# A nanobody against a bacterial single-stranded DNA-binding protein

A tyrosine projected from a helix of the target, a single-stranded DNA-binding protein from the Chryseobacterium group, offering both an aromatic face and a hydroxyl group. Lysines shared its helix, and a neighbouring strand carried glutamates and leucines. A nanobody directed at this surface was mutated in steps, each made on the best design so far, the current lead. All structures and binding outcomes were predictions from modelled interfaces, not measurements.

Target sequence: MSLRNKVTLIGHTGKEVEIFNYENGNKQATVSIATNDYYTKANGEKVEETQWHNLVAYGKTAEVMEKYMPKGKEIAIEGKLTYRSYDDKDGVKRMITEIRVEELVLLGSK

Starting nanobody: QVQLVESGGGLVQAGGSLRLSCAASGSVSRIFAMGWYRQAPGKQRELVAVIVNRRNEIYADSVEGRSTISSDNAKNTVYLQLSSLKPEDTAVYYCNADTWSGGNDEDDYDYWGQGTQVTVSS

Structure prediction before any mutation:
């Protein structure tokens, strides 16, 4: 186990896992996960905050996600925080944060 | 490596019930998901039911409400209870163990039993 780069998230998948199959037989899976945080303001008002995270996986991990992660499922994942950049259609450099999944657990009943 | 031994198949009248069992041995700690697929003549193998991480149950629509998957973790054995059987349920039922220990370990494979025939007569 490496403590240098470790992310743990518990949340719900937003849609079906998207799959890309490379010509060499390798597989990529991508999906977003929503995490919710709840707190109560001093005046008694309850607030829900939702954040979305990009999950990516390769190889066997991608296969596991494809087979067992339906839309809207509560899951726990462990992985690594990664960043990549790309140029958008206007030539502006953008950064995307992705979590490379290494382990997962399906939560809830069924 | 994982070895799977199925039992419990046979001939049953429509409306009847069967219980299939599958005992796993070998590298059982690597099993992430274990369950049952079936294949009727001339058709592709399809999911019936699987238990994931020894906890979560997934059922195919065609058997939901008529099937129950369960496990005895001390015996590394998974059971499939089928009820209200229909002639359409006639197939060879295969036990499957899908190993995954996290990450992308090349030693993580799917393992299959030899299959057990279920025949539902009208």
């Amino acid at each position: 186990m490496s403590l240098r780069n470790k992310v743990t998230l518990i949340g719900h998948t937003g849609k079906e896992v998207e799959i890309f199959n490379y010509e060499n037989g390798n597989k990529q899976a991508t999906v977003s996960i929503a995490t919710n945080d709840y707190y109560t303001k001093a005046n008694g008002e309850k607030v829900e905050e939702t954040q979305w995270h990009n999950l990516v996986a390769y190889g066997k991990t991608a296969e596991v996600m494809e087979k067992y992660m339906p839309k809207g499922k509560e899951i726990a994942i462990e992985g690594k925080l990664t960043y990549r950049s790309y140029d958008d259609k206007d030539g502006v450099k953008r950064m995307i944060t992705e979590i490379r999944v290494e382990e997962l657990v399906l939560l809830g009943s069924k | 490596q994982v070895q799977l031994v199925e039992s419990g198949g046979g001939l049953v009248q429509a409306g009847g019930s069967l219980r299939l069992s599958c005992a796993a041995s070998g590298s059982v700690s690597r099993i992430f998901a274990m369950g049952w697929y079936r294949q009727a003549p001339g058709k592709q193998r399809e999911l019936v039911a699987v238990i994931v991480n020894r906890r979560n149950e997934i059922y195919a629509d065609s058997v939901e409400g008529r099937s129950t998957i369960s496990s005895d973790n001390a015996k590394n054995t998974v059971y499939l209870q089928l009820s209200s059987l229909k002639p359409e349920d006639t197939a060879v039922y295969y036990c499957n163990a899908d190993t995954w220990s996290g990450g992308n370990d090349e030693d993580d494979y799917d393992y299959w039993g030899q299959g057990t025939q279920v025949t539902v007569s009208s």

Residues are numbered sequentially along each chain, not by an antibody convention. At the outset, the nanobody's Phe32 and Ala33 (CDR1) and Val50, Val52 and Ile58 (CDR2) gathered around the target's Tyr68. CDR3 lay against the target's helix at Lys60, Thr61 and Val64 and reached the strand at Glu102 to Leu104.

## 1. Gly103→Arg and Glu106→Asp

Following Gly103→Arg and Glu106→Asp in CDR3, the target was predicted to be bound better than by the starting design. The glycine backbone had hydrogen-bonded to the target's Thr61 and Glu102. Arginine gave up those bonds but lay against the target's Glu103 and formed a salt bridge with it. Nanobody residue 106 made no lasting contact in either form.

Elsewhere, the nanobody's Phe32 took over from Val52 and Asn56 against the target's Leu106, and its Thr99 lost a backbone hydrogen bond to the target's Lys60. The new charge pair was a plausible source of the gain, though the mutations were not separated. Both entered the current lead.

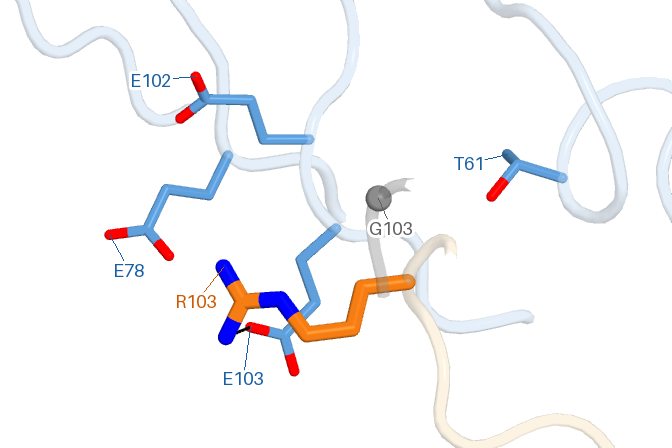
Gly103→Arg near target Thr61, Glu102 and Glu103, with the old residue gray, the new one orange and the target's residues blue. Only one of the repeated predictions is pictured each time, with dashes for its possible hydrogen bonds; a bond that most other predictions lack is treated as absent in the text.

## 2. Trp100→Tyr

Predicted affinity following Trp100→Tyr turned out higher. Tyrosine preserved this CDR3 position's packing against the target's Lys60, Thr61 and Val64, and its hydrogen bond to Thr61, but no longer reached Leu104. The nanobody's Thr99 regained its bond to the target's Lys60, and its Asp110 paired with the target's Lys67. The smaller ring may have let the loop settle more comfortably on the helix. Tyr100 was carried forward.

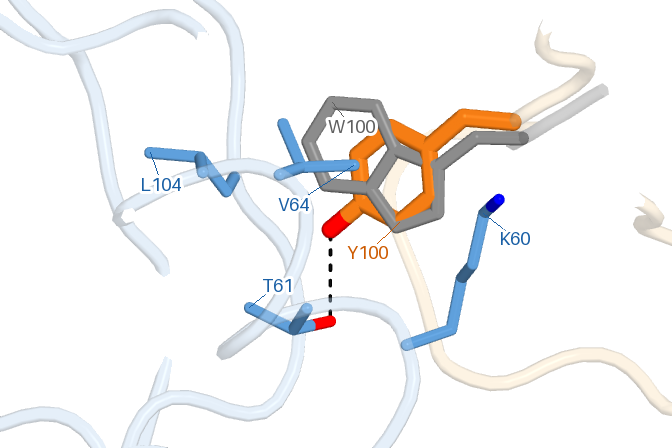
Trp100→Tyr beside target Lys60, Thr61, Val64 and Leu104.

## 3. Ile58→Met and Gly102→Ser

Relative to the current lead, Ile58→Met with Gly102→Ser seemed to strongly disfavor the modelled complex. Ile58 had rested on the target's Tyr68, while Gly102 in CDR3 had hydrogen-bonded, backbone to backbone, with the target's Leu104. The variant could not be placed reliably. Serine might have crowded that close approach, or flexible methionine might have packed poorly, but neither could be blamed alone.

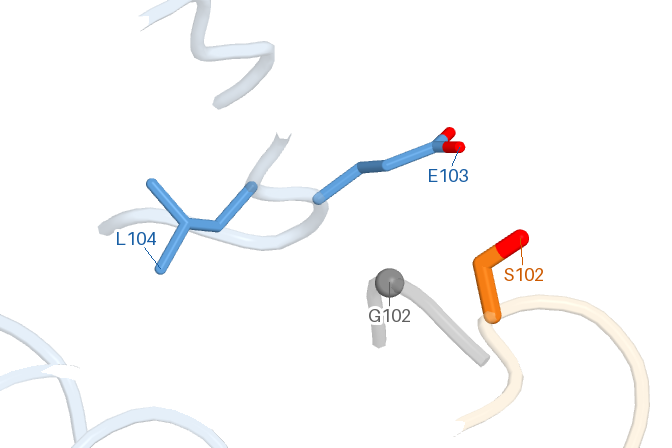
Gly102→Ser, overlaid on the earlier pose, near target Glu103 and Leu104.

## 4. Tyr100→Val

In this nanobody, Tyr100→Val sharply reduced predicted binding, and no convincing arrangement of the complex emerged. Valine is hydrophobic, but short and without a polar group. It probably could neither cover the target's Lys60, Thr61 and Val64 as the ring had, nor replace the hydrogen bond to Thr61.

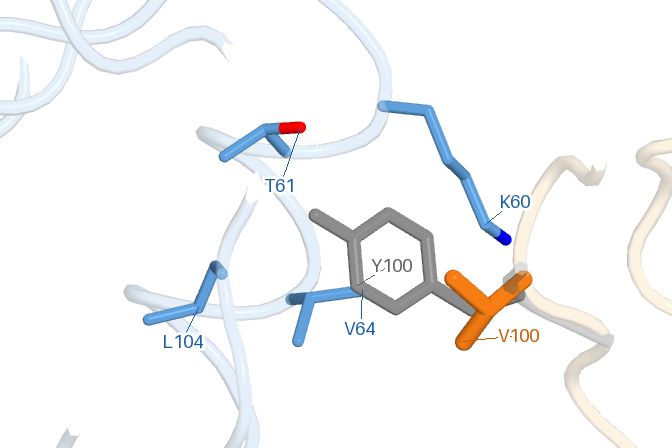
Tyr100→Val, overlaid on the earlier pose, with target Lys60, Thr61, Val64 and Leu104.

## 5. Tyr100→Lys

The Tyr100→Lys mutation greatly reduced computed affinity for the target. The binding geometry became uncertain. Lysine has length and can donate hydrogen bonds, but it lacks a flat packing face and would bring positive charge close to the target's Lys60. Reach alone appeared insufficient here.

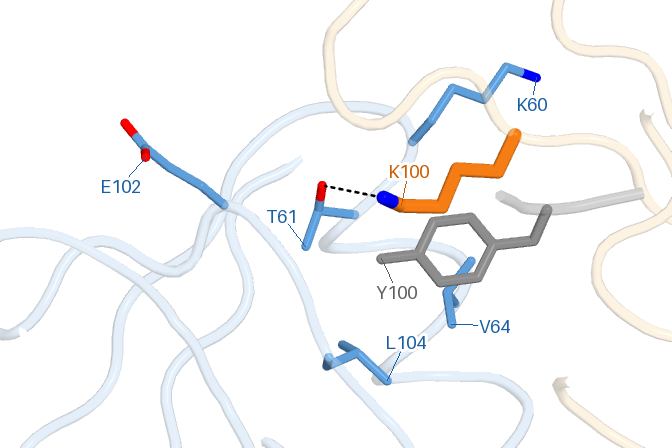
Tyr100→Lys among target Lys60, Thr61, Val64, Glu102 and Leu104.

## 6. Tyr109→Phe

When Tyr109→Phe was made in CDR3, predicted binding stayed about level. Either ring only grazed the target's Lys60, so the hydroxyl that was removed apparently did little for the interface. The current lead kept its tyrosine.

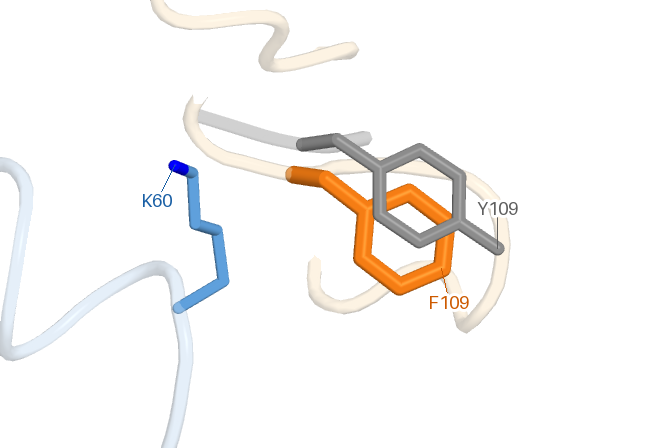
Tyr109→Phe near target Lys60.

## 7. Gly102→Asp and Arg103→Val

Following Gly102→Asp and Arg103→Val, the target was expected to be bound far worse than by the current lead. No dependable model of the complex resulted. Valine could not maintain the salt bridge to the target's Glu103, and aspartate added a side chain and negative charge where glycine had met the backbone of the target's Leu104. Either mutation could have upset the fit to this acidic strand.

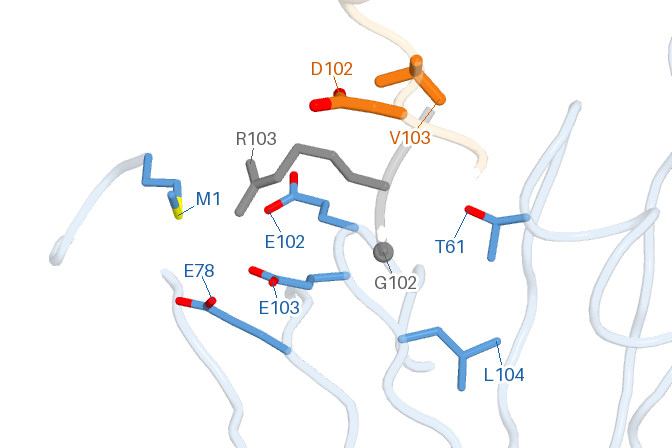
Gly102→Asp and Arg103→Val, overlaid on the earlier pose, near target Glu102, Glu103 and Leu104.

## 8. Asn104→Phe

Computed affinity following Asn104→Phe turned out much lower. This CDR3 asparagine had hydrogen-bonded to the target's backbone at Tyr58, Lys60 and Thr61, and to the Thr61 side chain. A small amide suits the start of a helix, where backbone groups lack partners. Phenylalanine offered bulk without those bonds, which likely explained why the variant found no well-defined position.

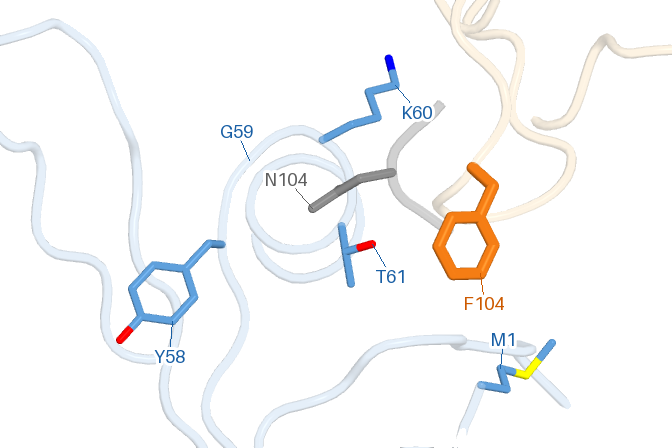
Asn104→Phe, overlaid on the earlier pose, with target Tyr58, Gly59, Lys60 and Thr61.

## 9. Asn56→Asp and Tyr100→Trp

Relative to the current lead, Asn56→Asp with Tyr100→Trp seemed to leave predicted complex formation essentially unaffected. In CDR2, residue 56 exchanged a hydrogen bond to the target's Lys73 for a salt bridge, although the nanobody's Arg55 also came near that like charge. Tryptophan again reached the target's Leu104, while the nanobody's Thr99 lost its bond to the target's Lys60. Since step 2 had favored tyrosine, opposing effects may have cancelled. The pair was not adopted.

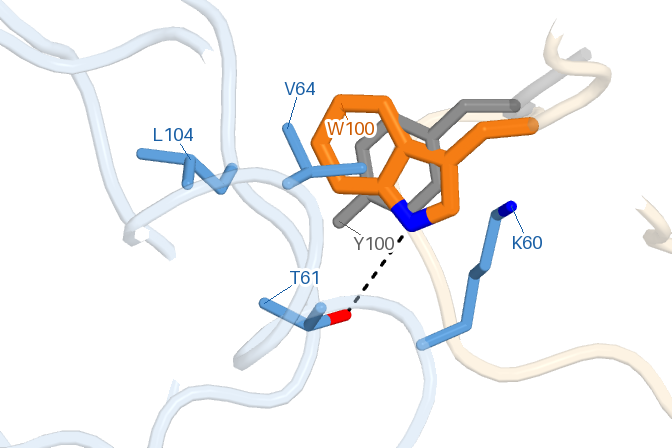
Tyr100→Trp against target Lys60, Thr61, Val64 and Leu104.

## 10. Tyr100→Ala

In this nanobody, Tyr100→Ala cut predicted binding severely, leaving no trustworthy placement on the target. A methyl group could supply little of the ring's packing on the helix and no hydrogen bond to the target's Thr61. Together with valine and lysine, it suggested that this position needed an aromatic side chain.

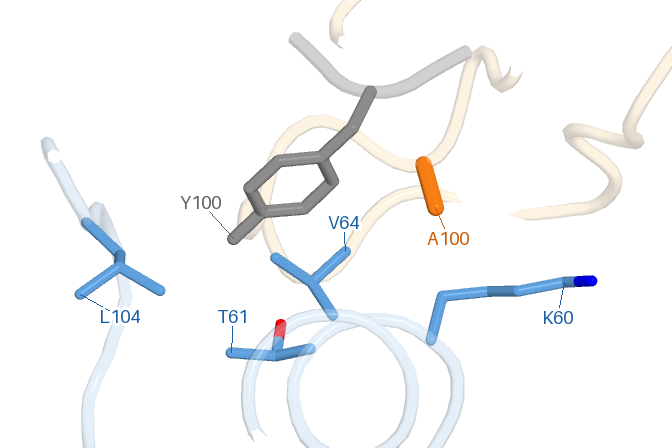
Tyr100→Ala with target Lys60, Thr61, Val64 and Leu104.

## 11. Phe32→Asp

The Phe32→Asp mutation greatly reduced expected affinity for the target. The CDR1 ring had nestled among the target's Val64, Tyr68 and Leu106, spanning helix and strand. With aspartate, the complex could not be modelled with confidence. The probable cause was lost hydrophobic packing, compounded by the cost of stripping water from a carboxylate in a largely nonpolar patch.

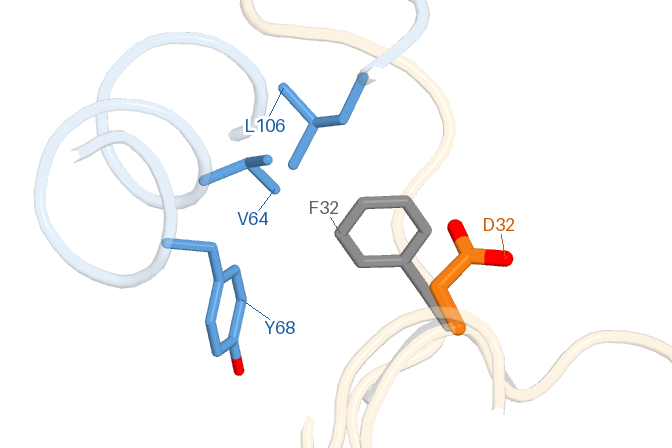
Phe32→Asp, overlaid on the earlier pose, facing target Val64, Tyr68 and Leu106.

## 12. Asp98→Asn

When Asp98→Asn was made in CDR3, predicted binding went down. Aspartate had formed salt bridges with the target's Lys60 and Lys67, besides touching and hydrogen-bonding to Tyr68. Asparagine merely brushed Tyr68, and the nanobody's Thr99 lost its bond to the target's Lys60. Because the side chains are nearly the same shape, the decline pointed to the missing charge.

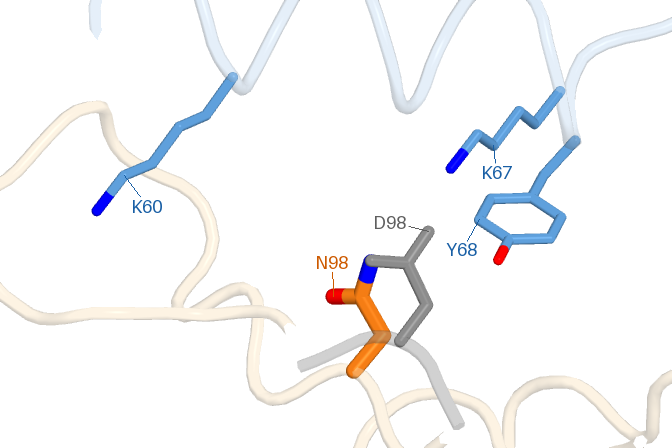
Asp98→Asn with target Lys60, Lys67 and Tyr68.

## 13. Arg103→Asp

Following Arg103→Asp, the target was predicted to be bound far worse than by the current lead. The salt bridge to the target's Glu103 disappeared, and aspartate instead lay against the target's Glu102, with a hydrogen bond between their backbones. The nanobody's Gly102 and Asn104 lost their bonds to the backbone of target Leu104 and Tyr58, respectively. An acid facing glutamates probably repelled them and shifted the loop.

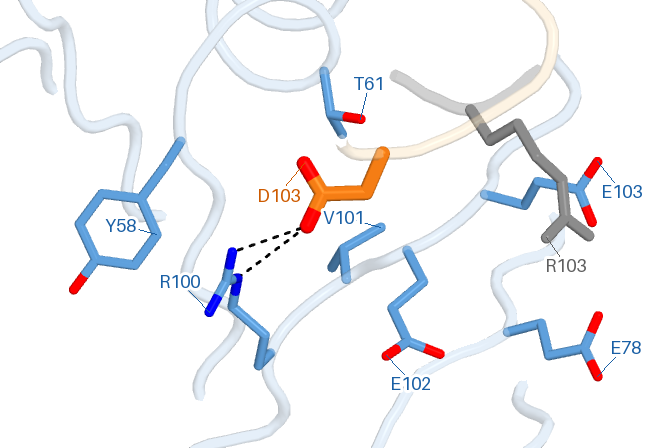
Arg103→Asp near target Tyr58, Thr61, Glu78, Glu102 and Glu103.

## 14. Thr99→Asp and Gly102→Trp

Modelled affinity following Thr99→Asp and Gly102→Trp turned out much lower, with no clear binding mode. Both CDR3 residues had acted through their backbones, Thr99 bonding to the target's Lys60 and Gly102 to its Leu104. Tryptophan may have been too large to allow the latter approach. Every variant lacking Gly102 had fared badly, but each carried a second mutation, so a need for glycine remained an inference.

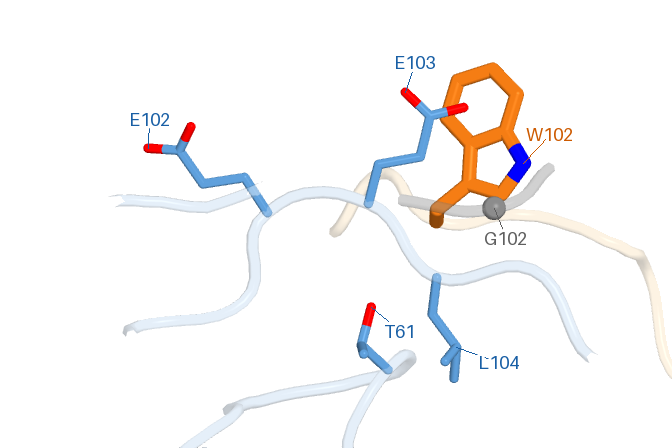
Gly102→Trp, overlaid on the earlier pose, near target Thr61, Glu102, Glu103 and Leu104.

## 15. Asn56→Asp

Relative to the current lead, Asn56→Asp seemed to favor the predicted complex. The hydrogen bond to the target's Lys73 became a salt bridge, which apparently outweighed the nearness of the nanobody's positive Arg55 to the same lysine. Comparison with step 9 suggested that Trp100 had masked this benefit. Asp56 joined the current lead.

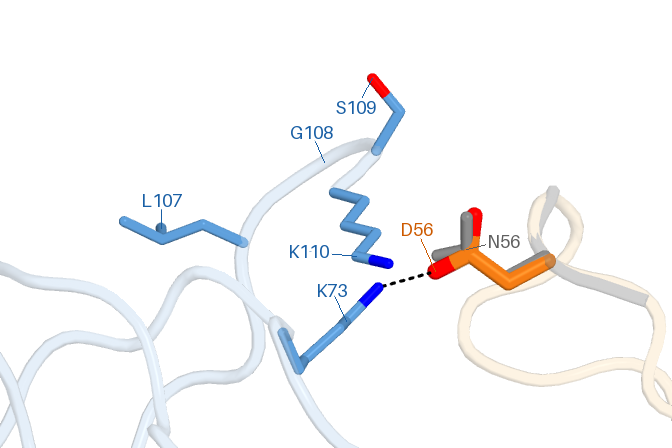
Asn56→Asp with target Lys73 and Leu107 to Lys110.

## 16. Ile58→Leu

In this nanobody, Ile58→Leu did not appreciably alter predicted binding. Leucine rested on the target's Tyr68 as isoleucine had, suggesting that this CDR2 contact tolerated a change in branching. Isoleucine was retained.

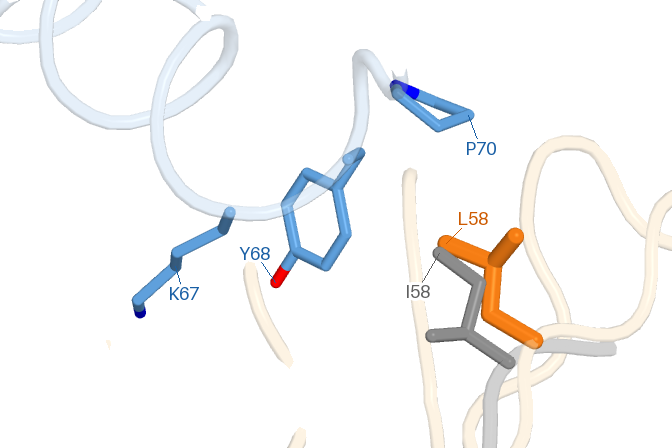
Ile58→Leu near target Lys67, Tyr68 and Pro70.

## What the target wanted from a binder

The best design came from step 15 and carried Asn56→Asp, Trp100→Tyr, Gly103→Arg and Glu106→Asp. It was predicted to bind far better than the starting nanobody, although its modelled interface was only moderately certain.

Final nanobody: QVQLVESGGGLVQAGGSLRLSCAASGSVSRIFAMGWYRQAPGKQRELVAVIVNRRDEIYADSVEGRSTISSDNAKNTVYLQLSSLKPEDTAVYYCNADTYSGRNDDDDYDYWGQGTQVTVSS

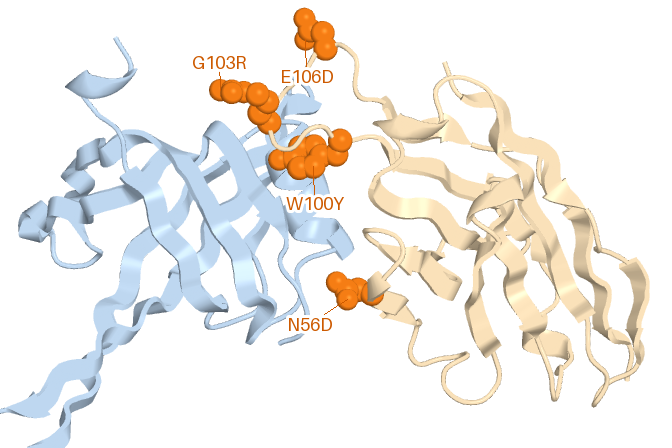
The final complex, with the target pale blue, the nanobody pale orange and the side chains that differ from the start as orange spheres.

The predictions favored a hydrophobic centre, with the nanobody's Phe32 against the target's Val64, Tyr68 and Leu106, and isoleucine or leucine at nanobody position 58 on that tyrosine. Position 100 called for an aromatic ring able to hydrogen-bond to the target's Thr61, tyrosine in preference to tryptophan. The nanobody's Asn104 suited the start of the helix, and Gly102 appeared worth keeping against the strand.

Around this centre, the models favored complementary charges: the nanobody's Asp98 for the target's Lys60 and Lys67, Asp56 for Lys73, and Arg103 for Glu103. They argued against an acid at nanobody position 32 or 103, a neutral amide at 98, a bulky ring at 104, and small or positively charged side chains at 100.